# Fitting a minibinder to an arginine-rich surface

Arginine makes a demanding partner: its charged tip invites acids and hydrogen-bond acceptors, while its long stem offers a surface for nonpolar packing. The target here, a histone acetyltransferase Rv0428c-like SH3 domain-containing protein from Cellulomonas, set many arginines among hydrophobic side chains and exposed backbone groups. A helical minibinder of 94 residues had to accommodate that mixture.

Target sequence: MTSPTAPAWRSMPPGERVVVRRRLPDPEPGGPRLTDVLGVVLRVEPVDVVLETTRGHVRVPGEDVVLWKVIPPRSPDRRLHRR

Starting binder: SERALLAELRREAGKLLRKVRNGKFDPKSKKDRAQVAKVAKLVKEAGKVSPKIKEELEPPVHSVEQMLAAGQIDDHFVDTIEYMLERLERLMNQ

Predicted starting complex, target first:
Amino acid sequence: MTSPTAPAWRSMPPGERVVVRRRLPDPEPGGPRLTDVLGVVLRVEPVDVVLETTRGHVRVPGEDVVLWKVIPPRSPDRRLHRR
Amino acid sequence: SERALLAELRREAGKLLRKVRNGKFDPKSKKDRAQVAKVAKLVKEAGKVSPKIKEELEPPVHSVEQMLAAGQIDDHFVDTIEYMLERLERLMNQ
């Protein structure tokens, strides 16, 4: 039975840190077709999700999202210690 | 064996992570670039014997390789390596 479900990426929770596995729009022949982007969900738009990353905003077309997961926030202590 | 391969991957990814966290990773260094390539090769080899490892680890290692090729050695580079190692640790503990 085919169950029509809303695309899973539409339920990404704003404010949460996620990993988004997405298809590359123009992969090199023989190169990778999927990559992961880590960031905080800034907003979910009608056809895109926007992530805030340490390098700035990354816009991912929803149709390119293969999967996503909420991941733990960075530990402030691990990052601030600079060991 | 799979176990030996995963132990080597953990060791080599850990060495990479420590170097990047300490600000000692140099994208112009052939040795440092080779460390990334070695981790990527180990992920590929482990992925051949475990579909779960392939699914979990190849996409993040591909992101690391792309960032290195672009010279983008910043907090996002570090975050992605940390994520990859965290996923590896979880896989090894299951």

Every structure was predicted and every binding outcome inferred from those predictions; nothing was measured. Each variant was made from the parent sequence, meaning the best design at that point.

## Variant 1

In p.Asp79Asn + p.Glu82Asp, both replacements fell in binder helix 4. Asp79 had formed salt bridges with target Arg17, Arg74 and Arg79, whereas Glu82 had no regular partner. For this pair, predicted binding was lower, and the complex could not be modelled reliably. Asparagine resembles aspartate without its charge, so weaker attraction to the arginines was a likely cause, though either replacement could have contributed.

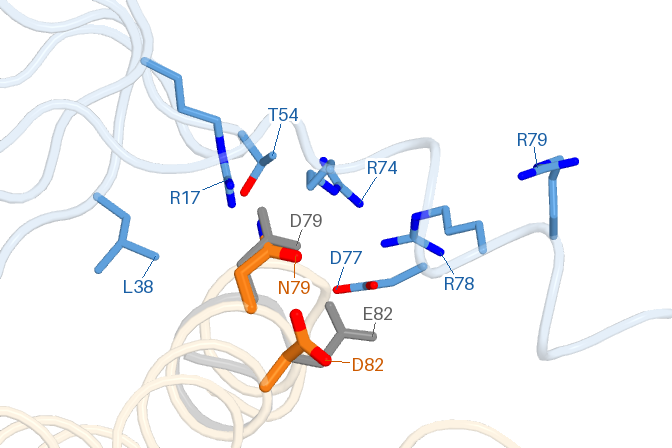
The p.Asp79Asn + p.Glu82Asp replacements, with old side chains gray, new ones orange, and target residues including Arg17, Arg74 and Arg79 blue. These views use one predicted model apiece and draw its polar contacts as dashes; the discussion ignores those that don't recur across predictions.

## Variant 2

The replacement p.Pro59Ala removed a helix 3 proline that had rested against target Arg21, Leu34 and Thr35. Predicted affinity fell relative to the parent sequence. No dependable binding arrangement emerged; alanine may have offered too little surface or let the backbone move too freely.

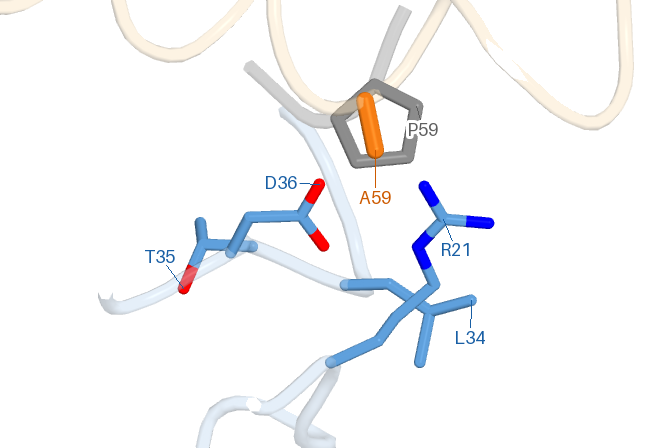
The p.Pro59Ala site beside target Arg21, Leu34 and Thr35.

## Variant 3

Also in helix 3, p.Ser63Phe replaced a serine hydrogen-bonded to the backbone of target Asp36. Applied to the parent sequence, it was predicted to disfavor binding. The binder's placement became uncertain, perhaps because a phenyl ring could not fit so near the target's main chain.

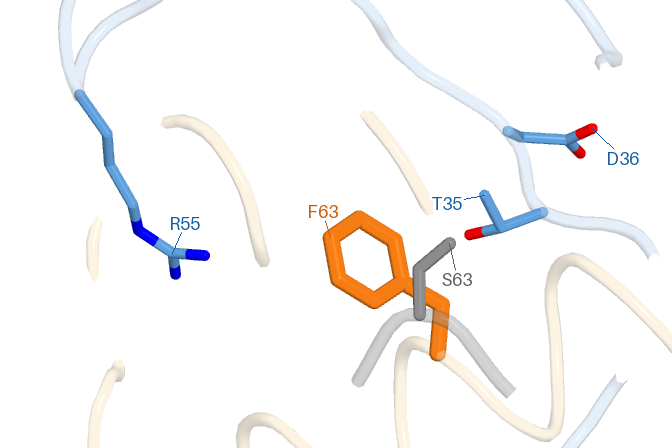
The p.Ser63Phe site with target Thr35, Asp36 and Arg55.

## Variant 4

The pair p.Asp75Ala + p.Asp79Ser removed two acids from helix 4. Binder Asp75 had lain against target Thr54, and Asp79 had faced the arginine cluster. Computed binding was lower, with no trustworthy model of the complex. Lost charge pairing was again plausible, although the two effects could not be separated.

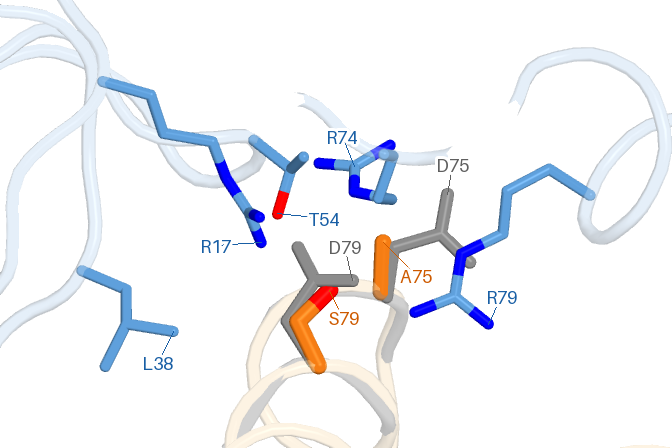
The p.Asp75Ala + p.Asp79Ser replacements overlaid on the parent's pose, with target Arg17, Thr54 and Arg74.

## Variant 5

In helix 2, p.Lys30Pro replaced a lysine that had no lasting contact with the target. Predicted affinity stayed about level, and the replacement was not kept. Proline also stayed clear of the interface, which probably explained the tolerance, although binder Tyr83 picked up a contact with target Ile71.

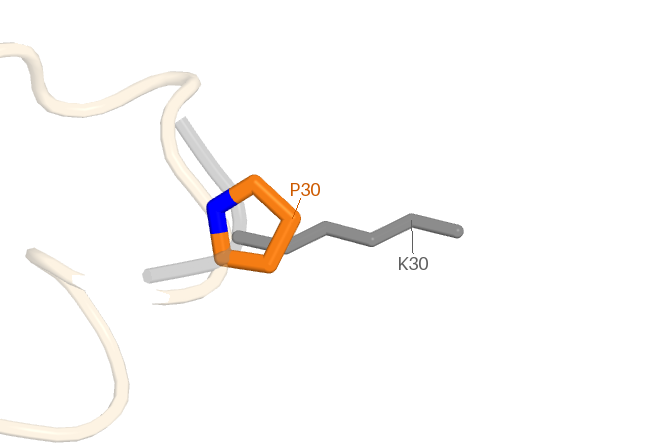
The p.Lys30Pro site, with no target residue near enough to draw.

## Variant 6

On its own, p.Asp79Ile put a hydrocarbon in place of the acid that had engaged target Arg17, Arg74 and Arg79. It disfavored binding in the prediction and left the docking unresolved. Isoleucine cannot form salt bridges, and this single replacement strengthened the inference that binder position 79 needed its negative charge.

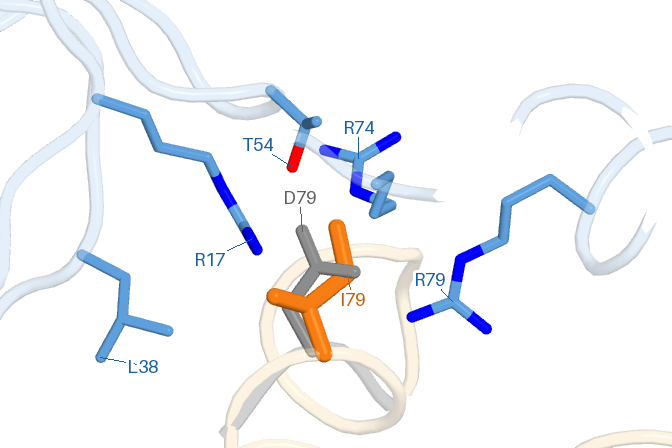
The p.Asp79Ile replacement overlaid on the parent's pose, among target Arg17, Arg74 and Arg79.

## Variant 7

The replacement p.Tyr83Phe took the hydroxyl off a helix 4 ring that had covered target Val19 and Leu38. Modelled binding was essentially steady, so tyrosine stayed. Phenylalanine met target Val19 and Ile71, while binder Asp75 and Val78 gained contacts with target Arg78. The ring therefore seemed to matter more than its hydroxyl on this hydrophobic patch.

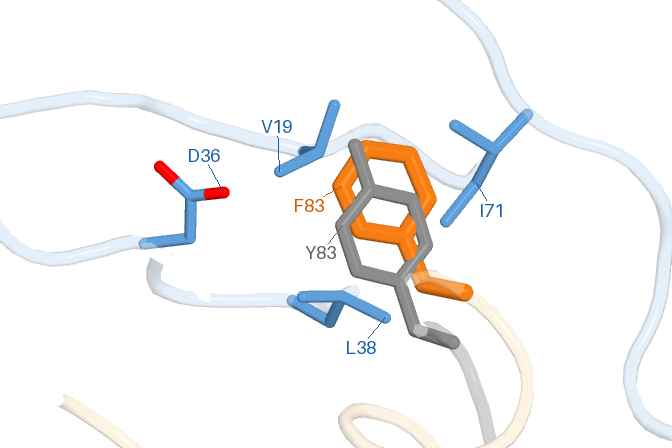
The p.Tyr83Phe site over target Val19, Leu38 and Ile71.

## Variant 8

Two bulky rings arrived with p.Gln72Trp + p.Arg87Trp. Gln72, in a binder loop, had leaned on and hydrogen-bonded to target Arg55; Arg87, in helix 4, had sat near the similarly charged target Lys69. Predicted affinity fell, and no convincing complex was obtained. Crowding or the lost glutamine hydrogen bond may have outweighed any relief of repulsion.

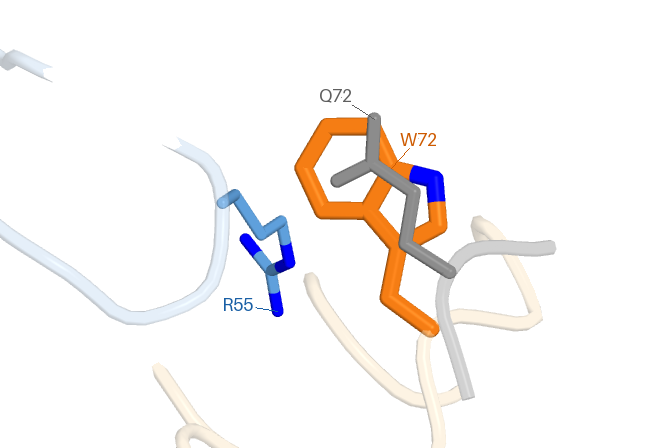
The p.Gln72Trp site next to target Arg55.

## Variant 9

The pair p.Ser63Ala + p.His76Ile altered helices 3 and 4. Serine had bonded to the backbone of target Asp36, while histidine had touched target Leu38 and Arg55 and bonded through its own backbone to Thr54. Together, the replacements were predicted to favor binding strongly, and this variant became the parent sequence.

Binder Ala63 made a backbone hydrogen bond to target Thr35, and Ile76 nestled against target Leu38, Thr53 and Thr54. Nearby, binder Pro59 gained a main-chain hydrogen bond with target Asp36, and binder His62 reached target Leu24 and Thr35. Helix 3 appeared to have seated more snugly, but neither replacement could be credited alone.

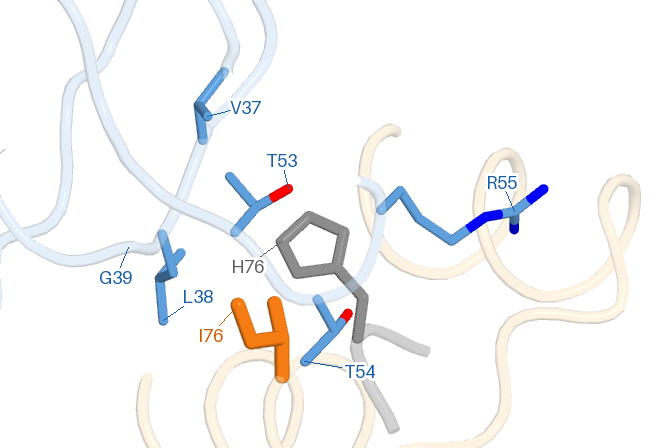
The p.His76Ile site among target Leu38, Thr53, Thr54 and Arg55.

## Variant 10

In helix 4, p.Val78Thr changed a valine that had pressed against target Arg78. Predicted binding was much lower, and the binder could no longer be placed with confidence. Threonine has nearly the same shape but trades a methyl for a hydroxyl, suggesting that this contact depended on a nonpolar surface.

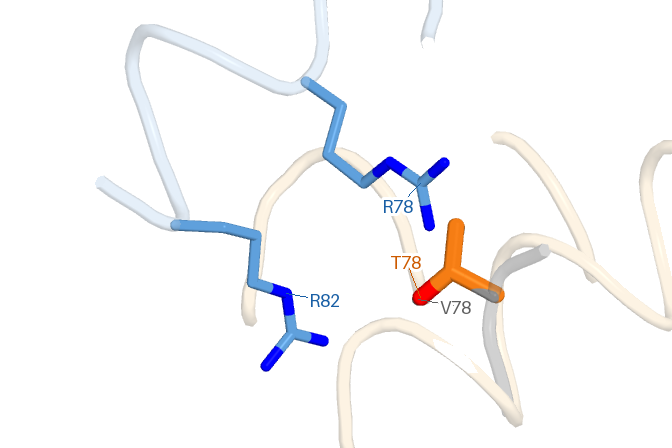
The p.Val78Thr replacement overlaid on the parent's pose, near target Arg78 and Arg82.

## Variant 11

The replacement p.Val20Ile lengthened a helix 1 side chain that had made no consistent target contact. Computed affinity rose, and isoleucine was carried forward. It only grazed target Arg78, but binder Glu58, Pro60 and Glu82 gained contacts with target Pro32, Asp36 and Ser75, respectively, while binder Glu55 lost its backbone bond to target Arg21. The benefit may thus have come indirectly, through a small adjustment in packing.

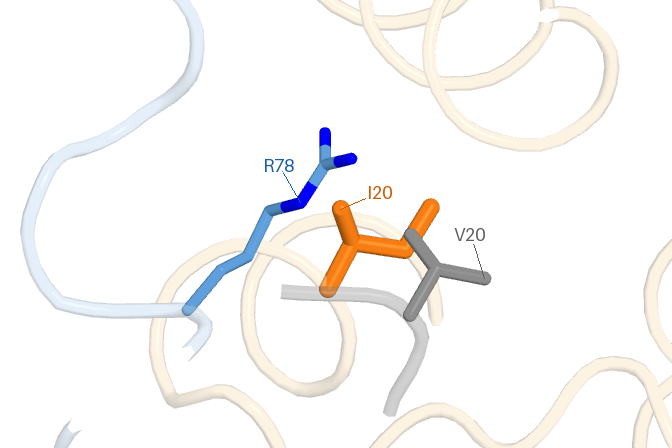
The p.Val20Ile site near target Arg78, with the old binder overlaid on the new pose.

## Variant 12

In p.Gly23Trp + p.Tyr83Leu, the loop glycine had brushed target Asp77, Arg78 and His81, and the tyrosine had lain on target Val19 and Ile71. Applied to the parent sequence, the pair strongly disfavored modelled binding.

The binder shifted: Trp23 met target Arg83, Leu83 found no stable partner, and binder Ile76, Val78 and Asp79 each lost packing. Added bulk in the loop, removal of the aromatic ring, or both could have displaced helix 4.

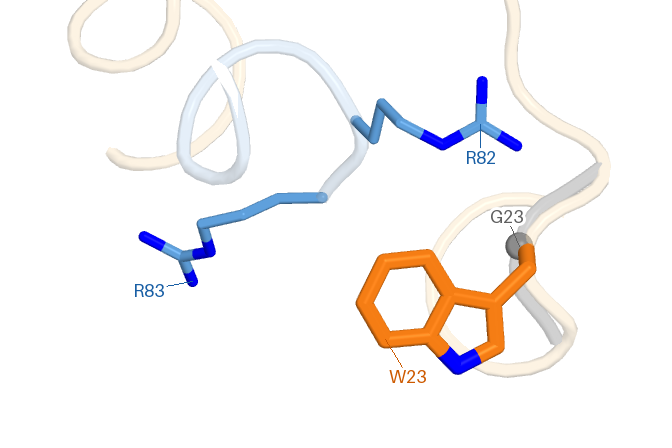
The p.Gly23Trp site near target Arg82 and Arg83, with the old binder overlaid on the new pose.

## Variant 13

The pair p.Asn22Met + p.Glu58Val made two polar positions hydrophobic. Asn22 in helix 1 had skimmed target Asp77 and His81, and Glu58 in helix 3 had rested on target Pro32. Predicted affinity fell sharply. Methionine scarcely reached Asp77, valine lost hold of Pro32, and binder His62 gave up its hydrogen bond to target Thr35. A loosened helix 3 was one possible explanation.

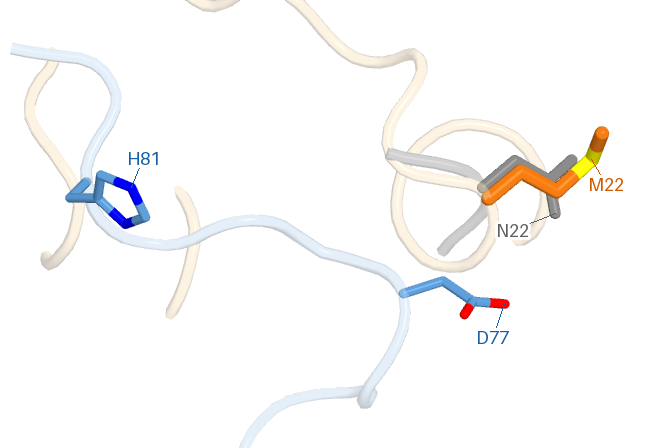
The p.Asn22Met site with target Asp77 and His81.

## Variant 14

The replacement p.Pro59Ala returned in the newer parent sequence, where proline had touched target Arg21, Leu34 and Thr35 and shared a backbone hydrogen bond with Asp36. Modelled affinity fell again. Alanine retained all these partners, so the contacts did not explain the loss; proline's rigidity or closer fit may have mattered.

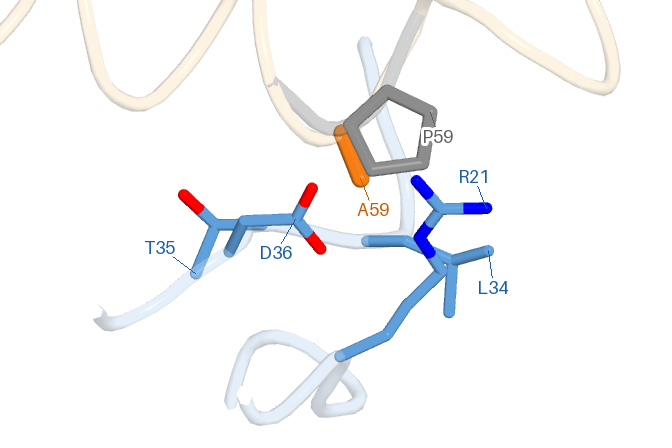
The p.Pro59Ala site against target Arg21, Leu34, Thr35 and Asp36.

## Variant 15

Both replacements in p.Ile76Gln + p.Arg87Met lay in helix 4. Isoleucine had contacted target Thr53 and Thr54, and arginine had remained near target Lys69. The pair was predicted to favor binding and gave the next parent sequence.

Binder Gln76 hydrogen-bonded to the backbones of target Leu38 and Thr54 while lying against Thr53 and Arg55. Binder Met67 and Gln72 also gained contacts with Arg55, and Met87 lightly touched target Arg21 and Lys69. Glutamine's amide can both donate and accept hydrogen bonds, which suits exposed backbone, while methionine removed a like-charge encounter. Either could have supplied the gain.

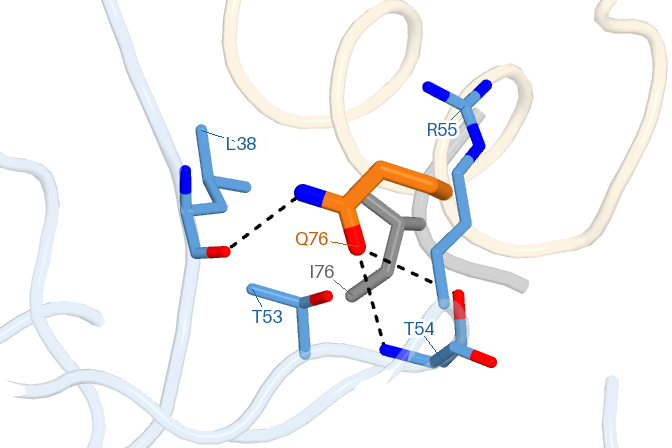
The p.Ile76Gln site among target Leu38, Thr53, Thr54 and Arg55.

## Variant 16

Further along helix 4, p.Arg90Tyr removed another positive charge near target Lys69. Predicted binding was roughly steady, and the parent sequence was retained. Tyrosine made no persistent contact, although binder Glu56 gained a salt bridge with target Arg21. Repulsion at this edge had probably cost little.

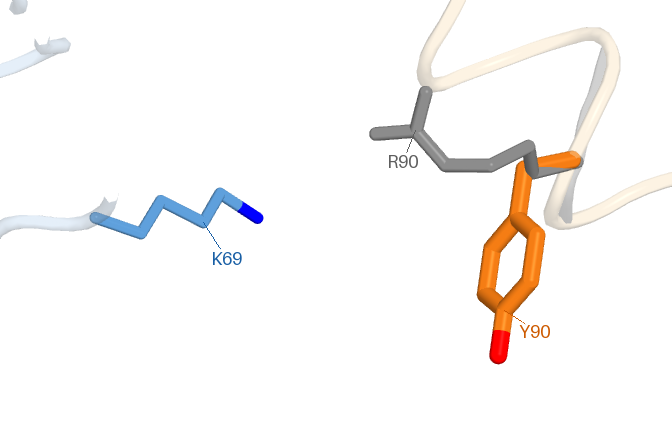
The p.Arg90Tyr site near target Lys69.

## Variant 17

In p.Ile20Met + p.Pro60Lys, the helix 1 isoleucine had by now settled against target Arg78, and the helix 3 proline against target Asp36. Computed affinity fell steeply.

Methionine made only glancing contact with Arg78. Lysine formed a salt bridge with Asp36 but also approached the positive target Arg21, and binder Glu58, His62 and Gln72 each lost an interaction. Repulsion, poorer packing or the missing proline may have outweighed the new ion pair.

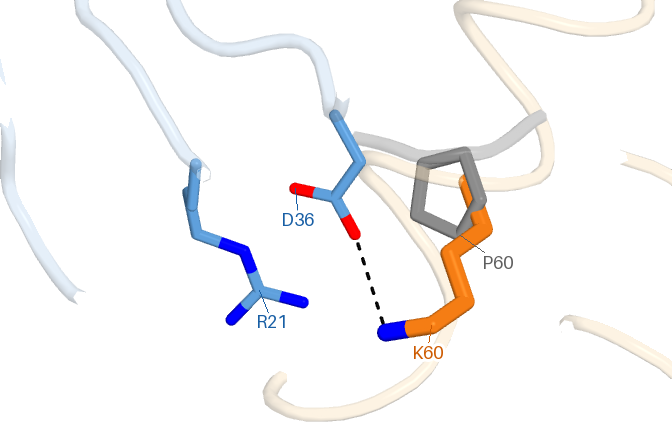
The p.Pro60Lys site with target Arg21 and Asp36.

## Variant 18

The pair p.Pro59Ala + p.Gln76Asp changed the proline facing target Arg21, Leu34 and Thr35 and the glutamine bonded to target Leu38 and Thr54. Applied to the parent sequence, it disfavored predicted binding.

Alanine kept proline's partners. The shorter aspartate held Thr54 but no longer reached Leu38, Thr53 or Arg55, and neighboring binder contacts with Arg55 thinned. Because p.Pro59Ala had been unfavorable alone, aspartate's share of the loss remained uncertain.

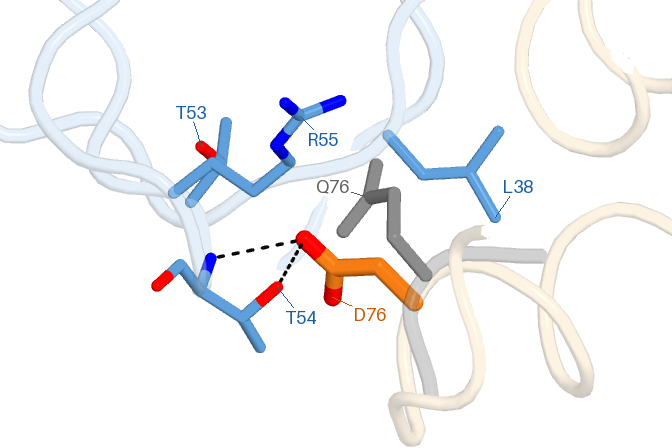
The p.Gln76Asp site beside target Leu38, Thr53, Thr54 and Arg55.

## The resulting design and the target's preferences

The best design overall was variant 15, carrying p.Val20Ile + p.Ser63Ala + p.His76Gln + p.Arg87Met relative to the start. Its predicted binding was far better than the starting binder's, and its interface was modelled with confidence.

Final binder: SERALLAELRREAGKLLRKIRNGKFDPKSKKDRAQVAKVAKLVKEAGKVSPKIKEELEPPVHAVEQMLAAGQIDDQFVDTIEYMLEMLERLMNQ

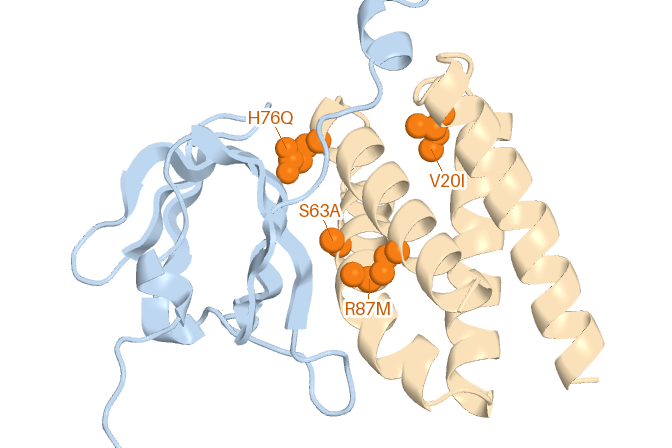
The whole final complex, with the target pale blue, the binder pale orange and side chains that differ from the start shown as orange spheres.

Along binder helix 3, the predictions favored a close fit to target Leu34, Thr35 and Asp36, with proline at 59 and a small residue at 63. Binder Glu58, Pro60 and His62 completed that surface, though none was tested alone.

Along helix 4, they favored aspartate at 79 for the arginine cluster, nonpolar valine at 78 against target Arg78, and probably an aromatic ring at 83 over target Val19 and Ile71. Isoleucine at binder position 20 added packing on Arg78. Paired replacements pointed to a neutral side chain at 76 able to reach target Leu38 and Thr54, with glutamine in the best combination, while binder Gln72 and Asp74 engaged target Arg55.

The clearest things to avoid, by these predictions, were losing the charge at binder position 79, removing the proline at 59, adding bulk at 63 and introducing polarity at 78.